Student: The target is an AlpA family phage regulatory protein from Pseudohongiella sp.: MNQSTPIHLLRMPDVTKRMGVSKATIYNMINEGTFPPPVKLGERTSVFPEHEVAKLQTAIIAGASNEEVKQIVISIQETRKFGH

The starting binder is an antibody Fv: VH: EVKLEESGGGLVQPGGSMKLSCVASGITFSNYAFSWVRQSPEKGLEWVAEIKSKAYNYATHYAASVKGRFTISRDDSKSSVYLQMNNLRPEDTGIYYCTTYNYDYDDIEYWGQGTSLTVSS VL: DIVLTQSPASLAVSLGQRATISCRASESLSLFGIFLLNWFQQRPGQPPKLLIYAGIYLASGVPARFSGSGSGTDFSLNIHPMEEDDTAMYFCQQTLDASLTFGGGTKLEIK

Computed backbone of the complex, before any changes:
Amino acid sequence: MNQSTPIHLLRMPDVTKRMGVSKATIYNMINEGTFPPPVKLGERTSVFPEHEVAKLQTAIIAGASNEEVKQIVISIQETRKFGH
Amino acid sequence: EVKLEESGGGLVQPGGSMKLSCVASGITFSNYAFSWVRQSPEKGLEWVAEIKSKAYNYATHYAASVKGRFTISRDDSKSSVYLQMNNLRPEDTGIYYCTTYNYDYDDIEYWGQGTSLTVSS
Amino acid sequence: DIVLTQSPASLAVSLGQRATISCRASESLSLFGIFLLNWFQQRPGQPPKLLIYAGIYLASGVPARFSGSGSGTDFSLNIHPMEEDDTAMYFCQQTLDASLTFGGGTKLEIK
Repeated sequence: MNQSTPIHLLRMPDVTKRMGVSKATIYNMINEGTFPPPVKLGERTSVFPEHEVAKLQTAIIAGASNEEVKQIVISIQETRKFGH
Repeated sequence: EVKLEESGGGLVQPGGSMKLSCVASGITFSNYAFSWVRQSPEKGLEWVAEIKSKAYNYATHYAASVKGRFTISRDDSKSSVYLQMNNLRPEDTGIYYCTTYNYDYDDIEYWGQGTSLTVSS
Repeated sequence: DIVLTQSPASLAVSLGQRATISCRASESLSLFGIFLLNWFQQRPGQPPKLLIYAGIYLASGVPARFSGSGSGTDFSLNIHPMEEDDTAMYFCQQTLDASLTFGGGTKLEIK
């Protein structure tokens, strides 16, 4: 049984620093399905759950293929809908 | 260069109808959400309607003041957004701007030059 | 609807000096420590342009002499140093709810 853990929300500058890539690269990855899309706060503000960025980073470091990364992103988005 | 070009404004009688168009270039149209924002001396800037991108099932939202009278739509094959305005009132008078943003972005927003609508007898 | 009250309505600032424009919201615009407020610039004869998003972040291509600050219900736009091209109307916009309300605007001029 998982404990409730505080969710840290990152903004795009934090994501680019963490991933070591440009903002344009992150947006391209979102469009290609290789990075999870942001969550909206209110109507116009985008945030990225820190644990999702970490999960993707870990998979990429472990040598995940482009298709495996896409499947991880799909899994992340399904987790958003159904909790965990 | 990103460019949004509105057209279709003009003079219309109260109770009449008008359709505005906005043509976009310089972006991958299907990735962008579009809004109409109007401006008048009396009310200032007022958000009117939004249509989301294909990824968000083209969901639409309207300001309460126009809901039921205005319809936003898009044709991605023509890189165009439309605002059908029915049962127009004098308070709908203003400059109508087409605006766009990628829903996943919050630091980039593009605006057209606007098209003027006057609702008057 | 969330009401945004800007002050002053009009401001004249000498070239090279600091301009400060205020926006007060009728309810808090903070969610998880993030400010759901944007700032727009509208130069004469031009459409509005995004300057500041989420209260404090510069939009793409906006020079560092613009800055945003505030919390809760009180927000400020600062311009330092004031330049000739900064003569414009400035608007705040709340992004908390779907009404997307704008402030009434502040006219900024060179003194």

How does it sit on the target?

Tutor: All structures and binding outcomes here are computed, not measured. H: and L: mark the binder's heavy and light chains, target residues have no prefix, and numbering runs sequentially along each chain rather than by an antibody scheme.

CDR-H3 reaches across K23, Y27, K40 and S46, while CDR-L1 gathers hydrophobic side chains around L41. R44 forms a salt bridge with H:E50 and lies against H:Y101, L:T95 and L:L100.

Student: With H:Y105R, is binding tightened or loosened?

Tutor: Tightened, by the look of the prediction. This CDR-H3 residue still rests on Y27 and adds a backbone hydrogen bond to K40, although H:D104 loses one to S46. Arginine's long side chain apparently fits well enough to offset its closeness to positively charged K23. This becomes the parent sequence for subsequent mutations.

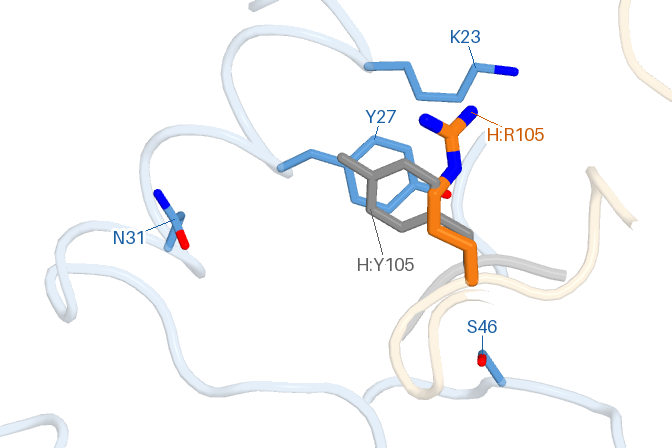
H:Y105R near K23, Y27, N31 and S46, with the old side chain gray, the new one orange and target residues blue. Only one of the repeated predictions is pictured each time, with dashes for its possible hydrogen bonds; the text counts only contacts that most of the models share.

Student: In which direction does L:L100T push binding?

Tutor: Downward, as modelled. Leucine in CDR-L3 touches both E43 and R44, whereas the shorter, more polar threonine reaches only E43. L:A98 moves against E43, but H:R105 loses its bond to K40. Reduced packing around R44 may be the cost. The parent sequence stays.

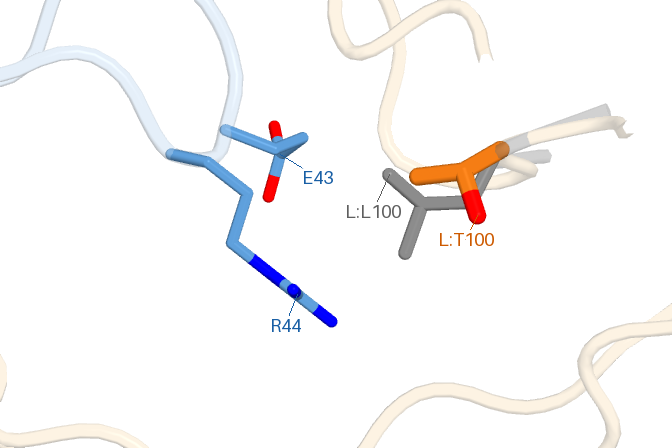
L:L100T beside E43 and R44.

Student: Is H:D107E/L:I34V/L:A98L a gain-of-affinity combination?

Tutor: No, it greatly reduces predicted affinity. In the parent sequence, H:D107 pairs with K23, L:I34 lies against R11 and L41, and L:A98 grazes E43. The variant cannot be placed reliably on the target, so contacts cannot tell us which mutation does the harm. It is dropped.

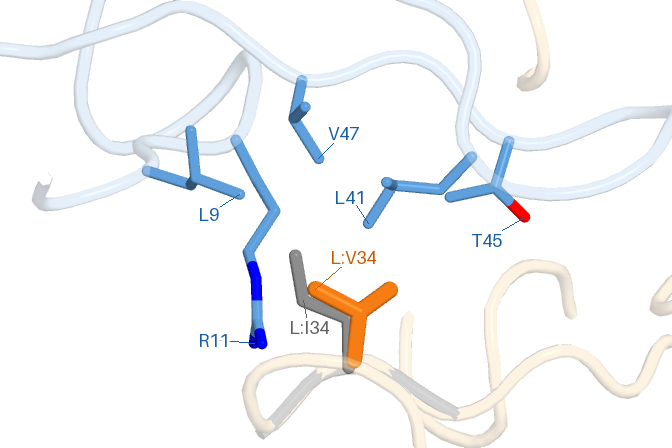
L:I34V among L9, R11, L41, T45 and V47.

Student: Would L:T95N be a step backward?

Tutor: Yes, predicted binding worsens, so threonine stays. Asparagine preserves this CDR-L3 position's backbone bond with E43 and its contact with R44, and even adds a hydrogen bond to T45. The contacts don't explain the decline, though stripping water from an amide can cost more than one bond repays.

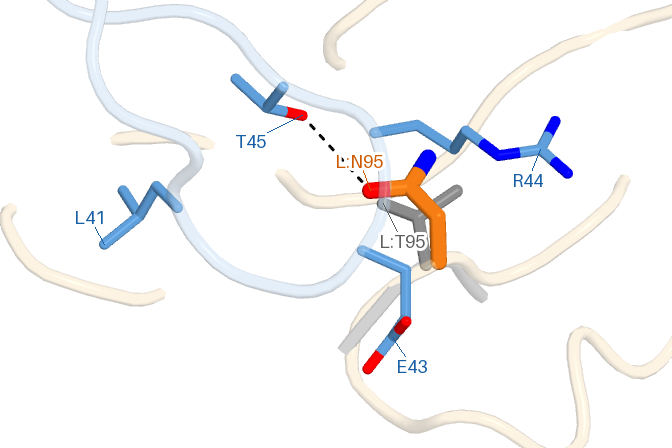
L:T95N near L41, E43, R44 and T45.

Student: Predict the effect of L:G33D/L:Y53E/L:T95V on complex formation.

Tutor: It is predicted to be favored, and this becomes the parent sequence. Framework residue L:Y53 has no lasting contact, but glutamate there forms a salt bridge with R11. L:V95 keeps threonine's contacts, and L:D33, like the glycine, makes no consistent ones. Elsewhere, L:I34 reaches L9, H:R105 gains a backbone bond to Y27 and clears K23, and H:Y101 shifts its hydrogen bond to the R44 backbone. The salt bridge is an attractive explanation, but this variant alone cannot assign credit.

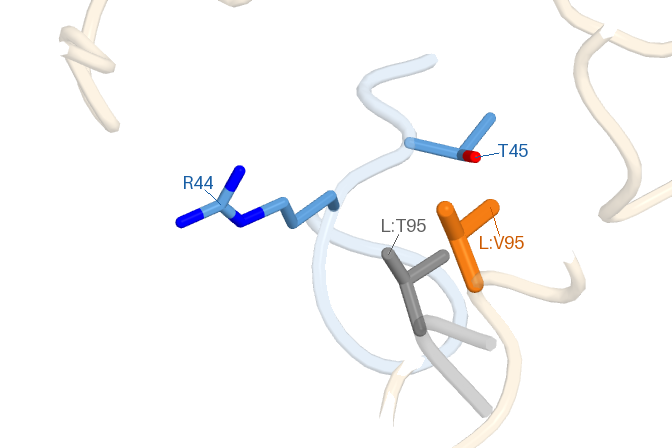
L:T95V beside R44 and T45.

Student: Sort H:Y101M/H:Y103R/H:D107E into a bin: stronger binder, weaker binder or no change.

Tutor: A much weaker binder, by prediction, and it is discarded. Both CDR-H3 tyrosines press on R44 and hydrogen-bond to it, with H:Y103 also bonding to K40 and E43, while H:D107 only brushes K23. Removing two rings and putting a positive charge near R44 could disrupt this cluster, but the variant yields no trustworthy arrangement to inspect.

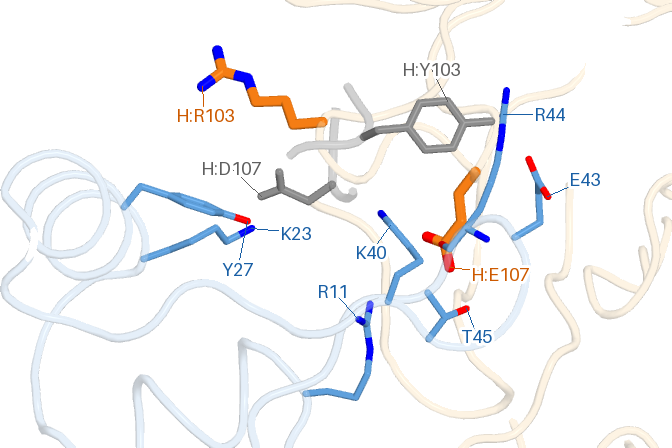
H:Y103R and H:D107E laid onto the parent sequence's pose, near R11, K23, K40, E43 and R44.

Student: Does the reversion L:E53Y tighten binding or loosen it?

Tutor: It loosens it sharply, the prediction suggests. The salt bridge disappears, and tyrosine hardly reaches R11. The new contacts of H:Y101, H:R105 and L:I34 also vanish. This single mutation isolates L:E53 as important, probably because its charge complements R11, so glutamate is kept.

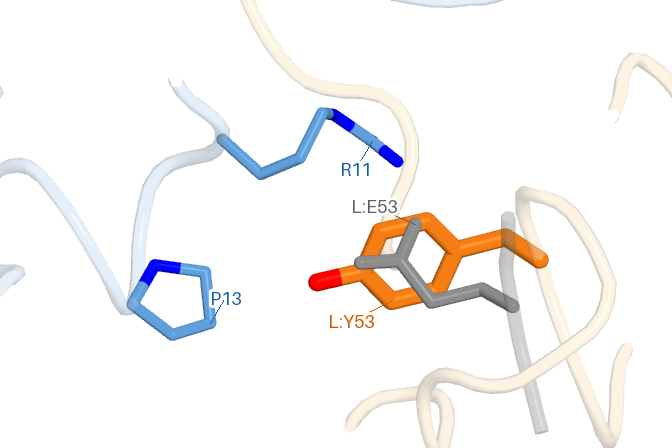
L:E53Y beside R11 and P13.

Student: Which way does L:V95L push binding?

Tutor: Nowhere much; predicted binding stays put. The bond to E43 joins two backbones and survives the larger side chain. Both this position and L:L100 lose their packing against R44, while L:A98 gains a backbone bond to E43, so gains and losses may cancel. Valine remains.

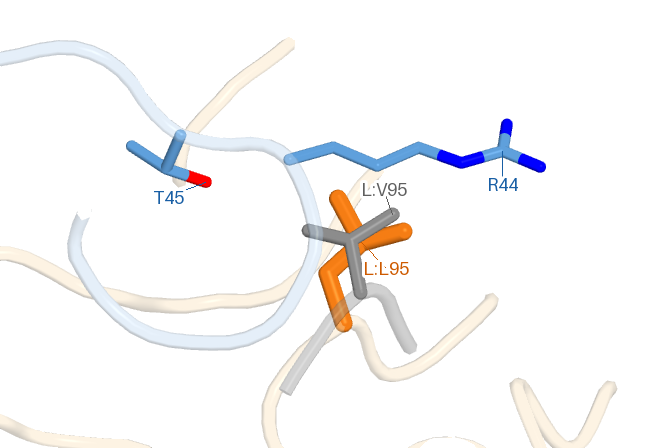
L:V95L beside R44 and T45.

Student: Does H:R105N/L:I34L bring a gain in affinity?

Tutor: No, computed affinity falls, and neither mutation is kept. H:N105 still touches Y27 but lacks the backbone bond to it. In CDR-L1, L:L34 holds R11, L41 and V47 but lets go of L9, perhaps because leucine branches differently. Either loss could matter.

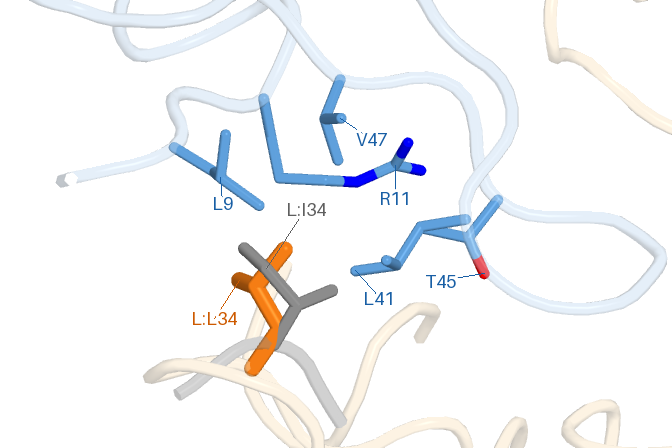
L:I34L among L9, R11, L41, T45 and V47.

Student: Would H:Y103E/L:L31F set this binder back?

Tutor: Yes, binding is expected to worsen, so the parent sequence stands. H:E103 merely skims K40, giving up tyrosine's bonds to K40, E43 and R44. L:F31 meets L41 as leucine does, but neighboring L:F32 loses that contact. The lost bonds and crowding in CDR-L1 are both plausible causes.

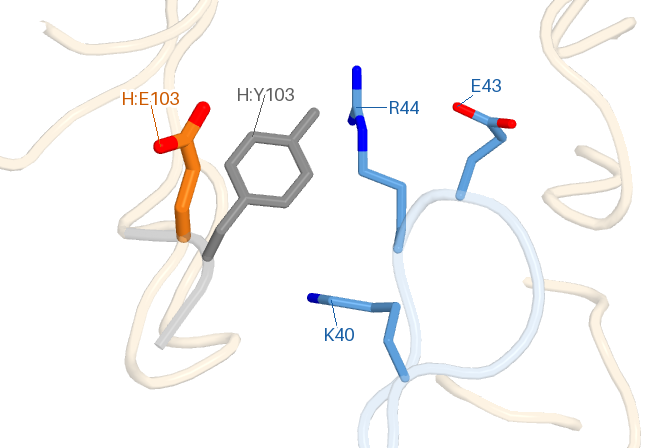
H:Y103E near K40, E43 and R44.

Student: What is your prediction for complex formation with H:Y101F/L:F32Y?

Tutor: It is predicted to be favored, making this the new parent sequence. H:F101 gives up the hydrogen bond to the R44 backbone but keeps its ring against R44. L:Y32 retains L9 and L41 and extends to I7, while L:D33 gains a bond to the L9 backbone. Broader coverage by CDR-L1 may help, though the two mutations' effects cannot be separated.

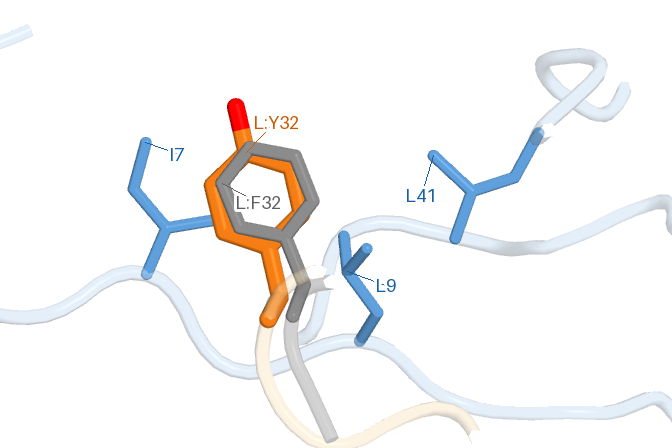
L:F32Y beside I7, L9 and L41.

Student: Where does H:Y103D/L:L96Q belong: stronger, weaker or unchanged?

Tutor: Weaker, as computed, and it is set aside. H:D103 keeps the backbone bond to K40 but loses E43 and R44. In CDR-L3, L:Q96 loses leucine's backbone bond with E43, and the salt bridge between H:K52 and E43 goes too. Both chains seem to relax their hold on this target loop.

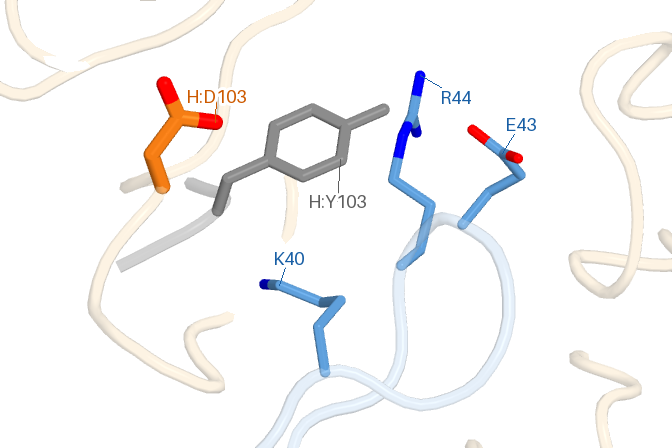
H:Y103D near K40, E43 and R44.

Student: With L:A98L alone, is binding tighter or looser?

Tutor: Looser, going by the prediction, so alanine stays. Leucine lies against E43, which alanine scarcely reaches, but E43 then loses its salt bridge with H:K52 and its contact with L:L100. Hydrophobic bulk seems a poor exchange for that charge pair, even though E43 is no longer close to the acidic H:E50.

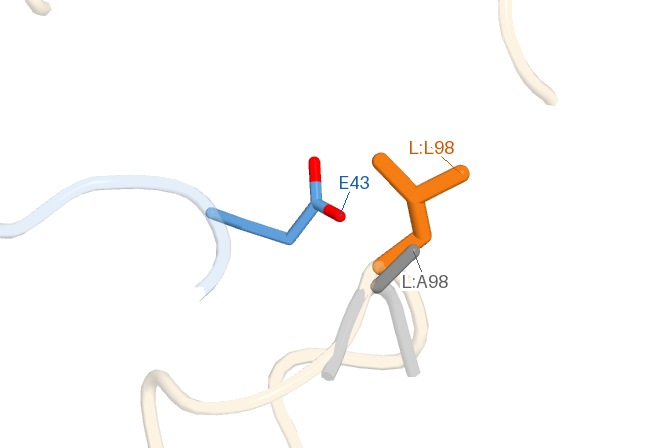
L:A98L beside E43.

Student: In which direction does H:D107E/L:L96Q/L:A98L move binding?

Tutor: Downward, in the prediction, leaving the parent sequence unchanged. H:D107 has no stable partner, whereas the longer glutamate bridges to R11 and K40 and bonds to S46. H:E109 also pairs with R44. However, H:D106 loses its own bridge to R11, and although L:L98 touches E43, the bonds to E43 from L:L96 and H:K52 disappear. New salt bridges apparently fail to repay what is lost.

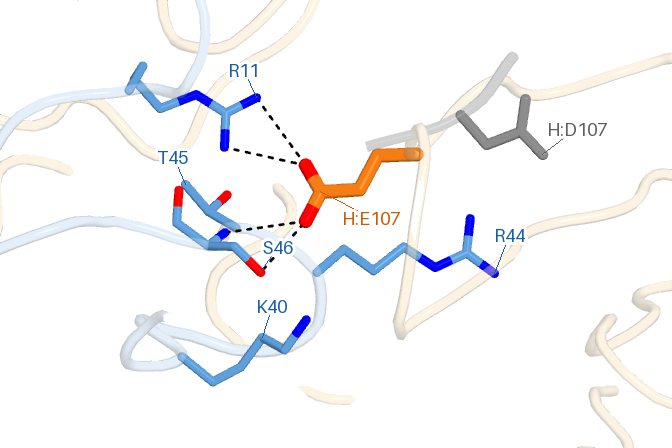
H:D107E near R11, K40, R44, T45 and S46.

Student: Is H:F101D/H:D106T/L:A98N an affinity gain?

Tutor: No, modelled affinity drops steeply, and the variant is rejected. H:D101 hardly meets R44 despite their opposite charges, whereas phenylalanine lies against it. H:T106 touches S46 but surrenders aspartate's bridge to R11 and its contacts with M12, K23 and Y27. L:N98 reaches E43, and again the H:K52 bridge breaks. All three mutations may contribute.

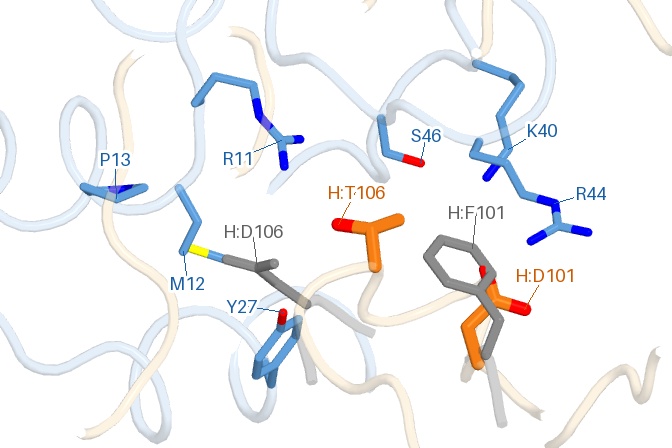
H:D106T and H:F101D near R11, M12, Y27, R44 and S46.

Student: Which design comes out best overall?

Tutor: The one carrying H:Y101F/H:Y105R/L:F32Y/L:G33D/L:Y53E/L:T95V. It is predicted to bind far better than the start, with moderate confidence in its interface.

Its sequence is: VH: EVKLEESGGGLVQPGGSMKLSCVASGITFSNYAFSWVRQSPEKGLEWVAEIKSKAYNYATHYAASVKGRFTISRDDSKSSVYLQMNNLRPEDTGIYYCTTFNYDRDDIEYWGQGTSLTVSS VL: DIVLTQSPASLAVSLGQRATISCRASESLSLYDIFLLNWFQQRPGQPPKLLIEAGIYLASGVPARFSGSGSGTDFSLNIHPMEEDDTAMYFCQQVLDASLTFGGGTKLEIK

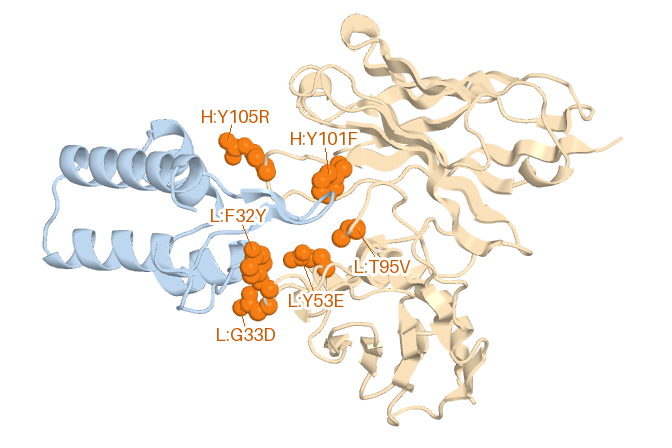
The whole final complex, with the target pale blue, the binder pale orange and side chains that differ from the start as orange spheres.

Student: So what does this target want from a binder?

Tutor: The predictions favor acidic partners for R11, most clearly L:E53, with H:D106 alongside. They favor hydrophobic and aromatic side chains over I7, L9, L41 and V47, supplied by L:L31, L:Y32, L:I34 and L:L36, and arginine over tyrosine at H:105 against Y27.

R44 appears to want packing as well as its charge partner H:E50, with rings at H:101 and H:103 and leucine at L:100. E43 is held by H:K52 and by backbone bonds from L:95 and L:96, with valine or leucine serving about equally at L:95.

The predictions disfavor asparagine at L:95, threonine at L:100 and added bulk at L:98. Variants with acids replacing the CDR-H3 rings, or with H:D107E or L:L96Q, also fare worse, although those mutations appear only in combinations. An added contact is best judged together with whatever it displaces.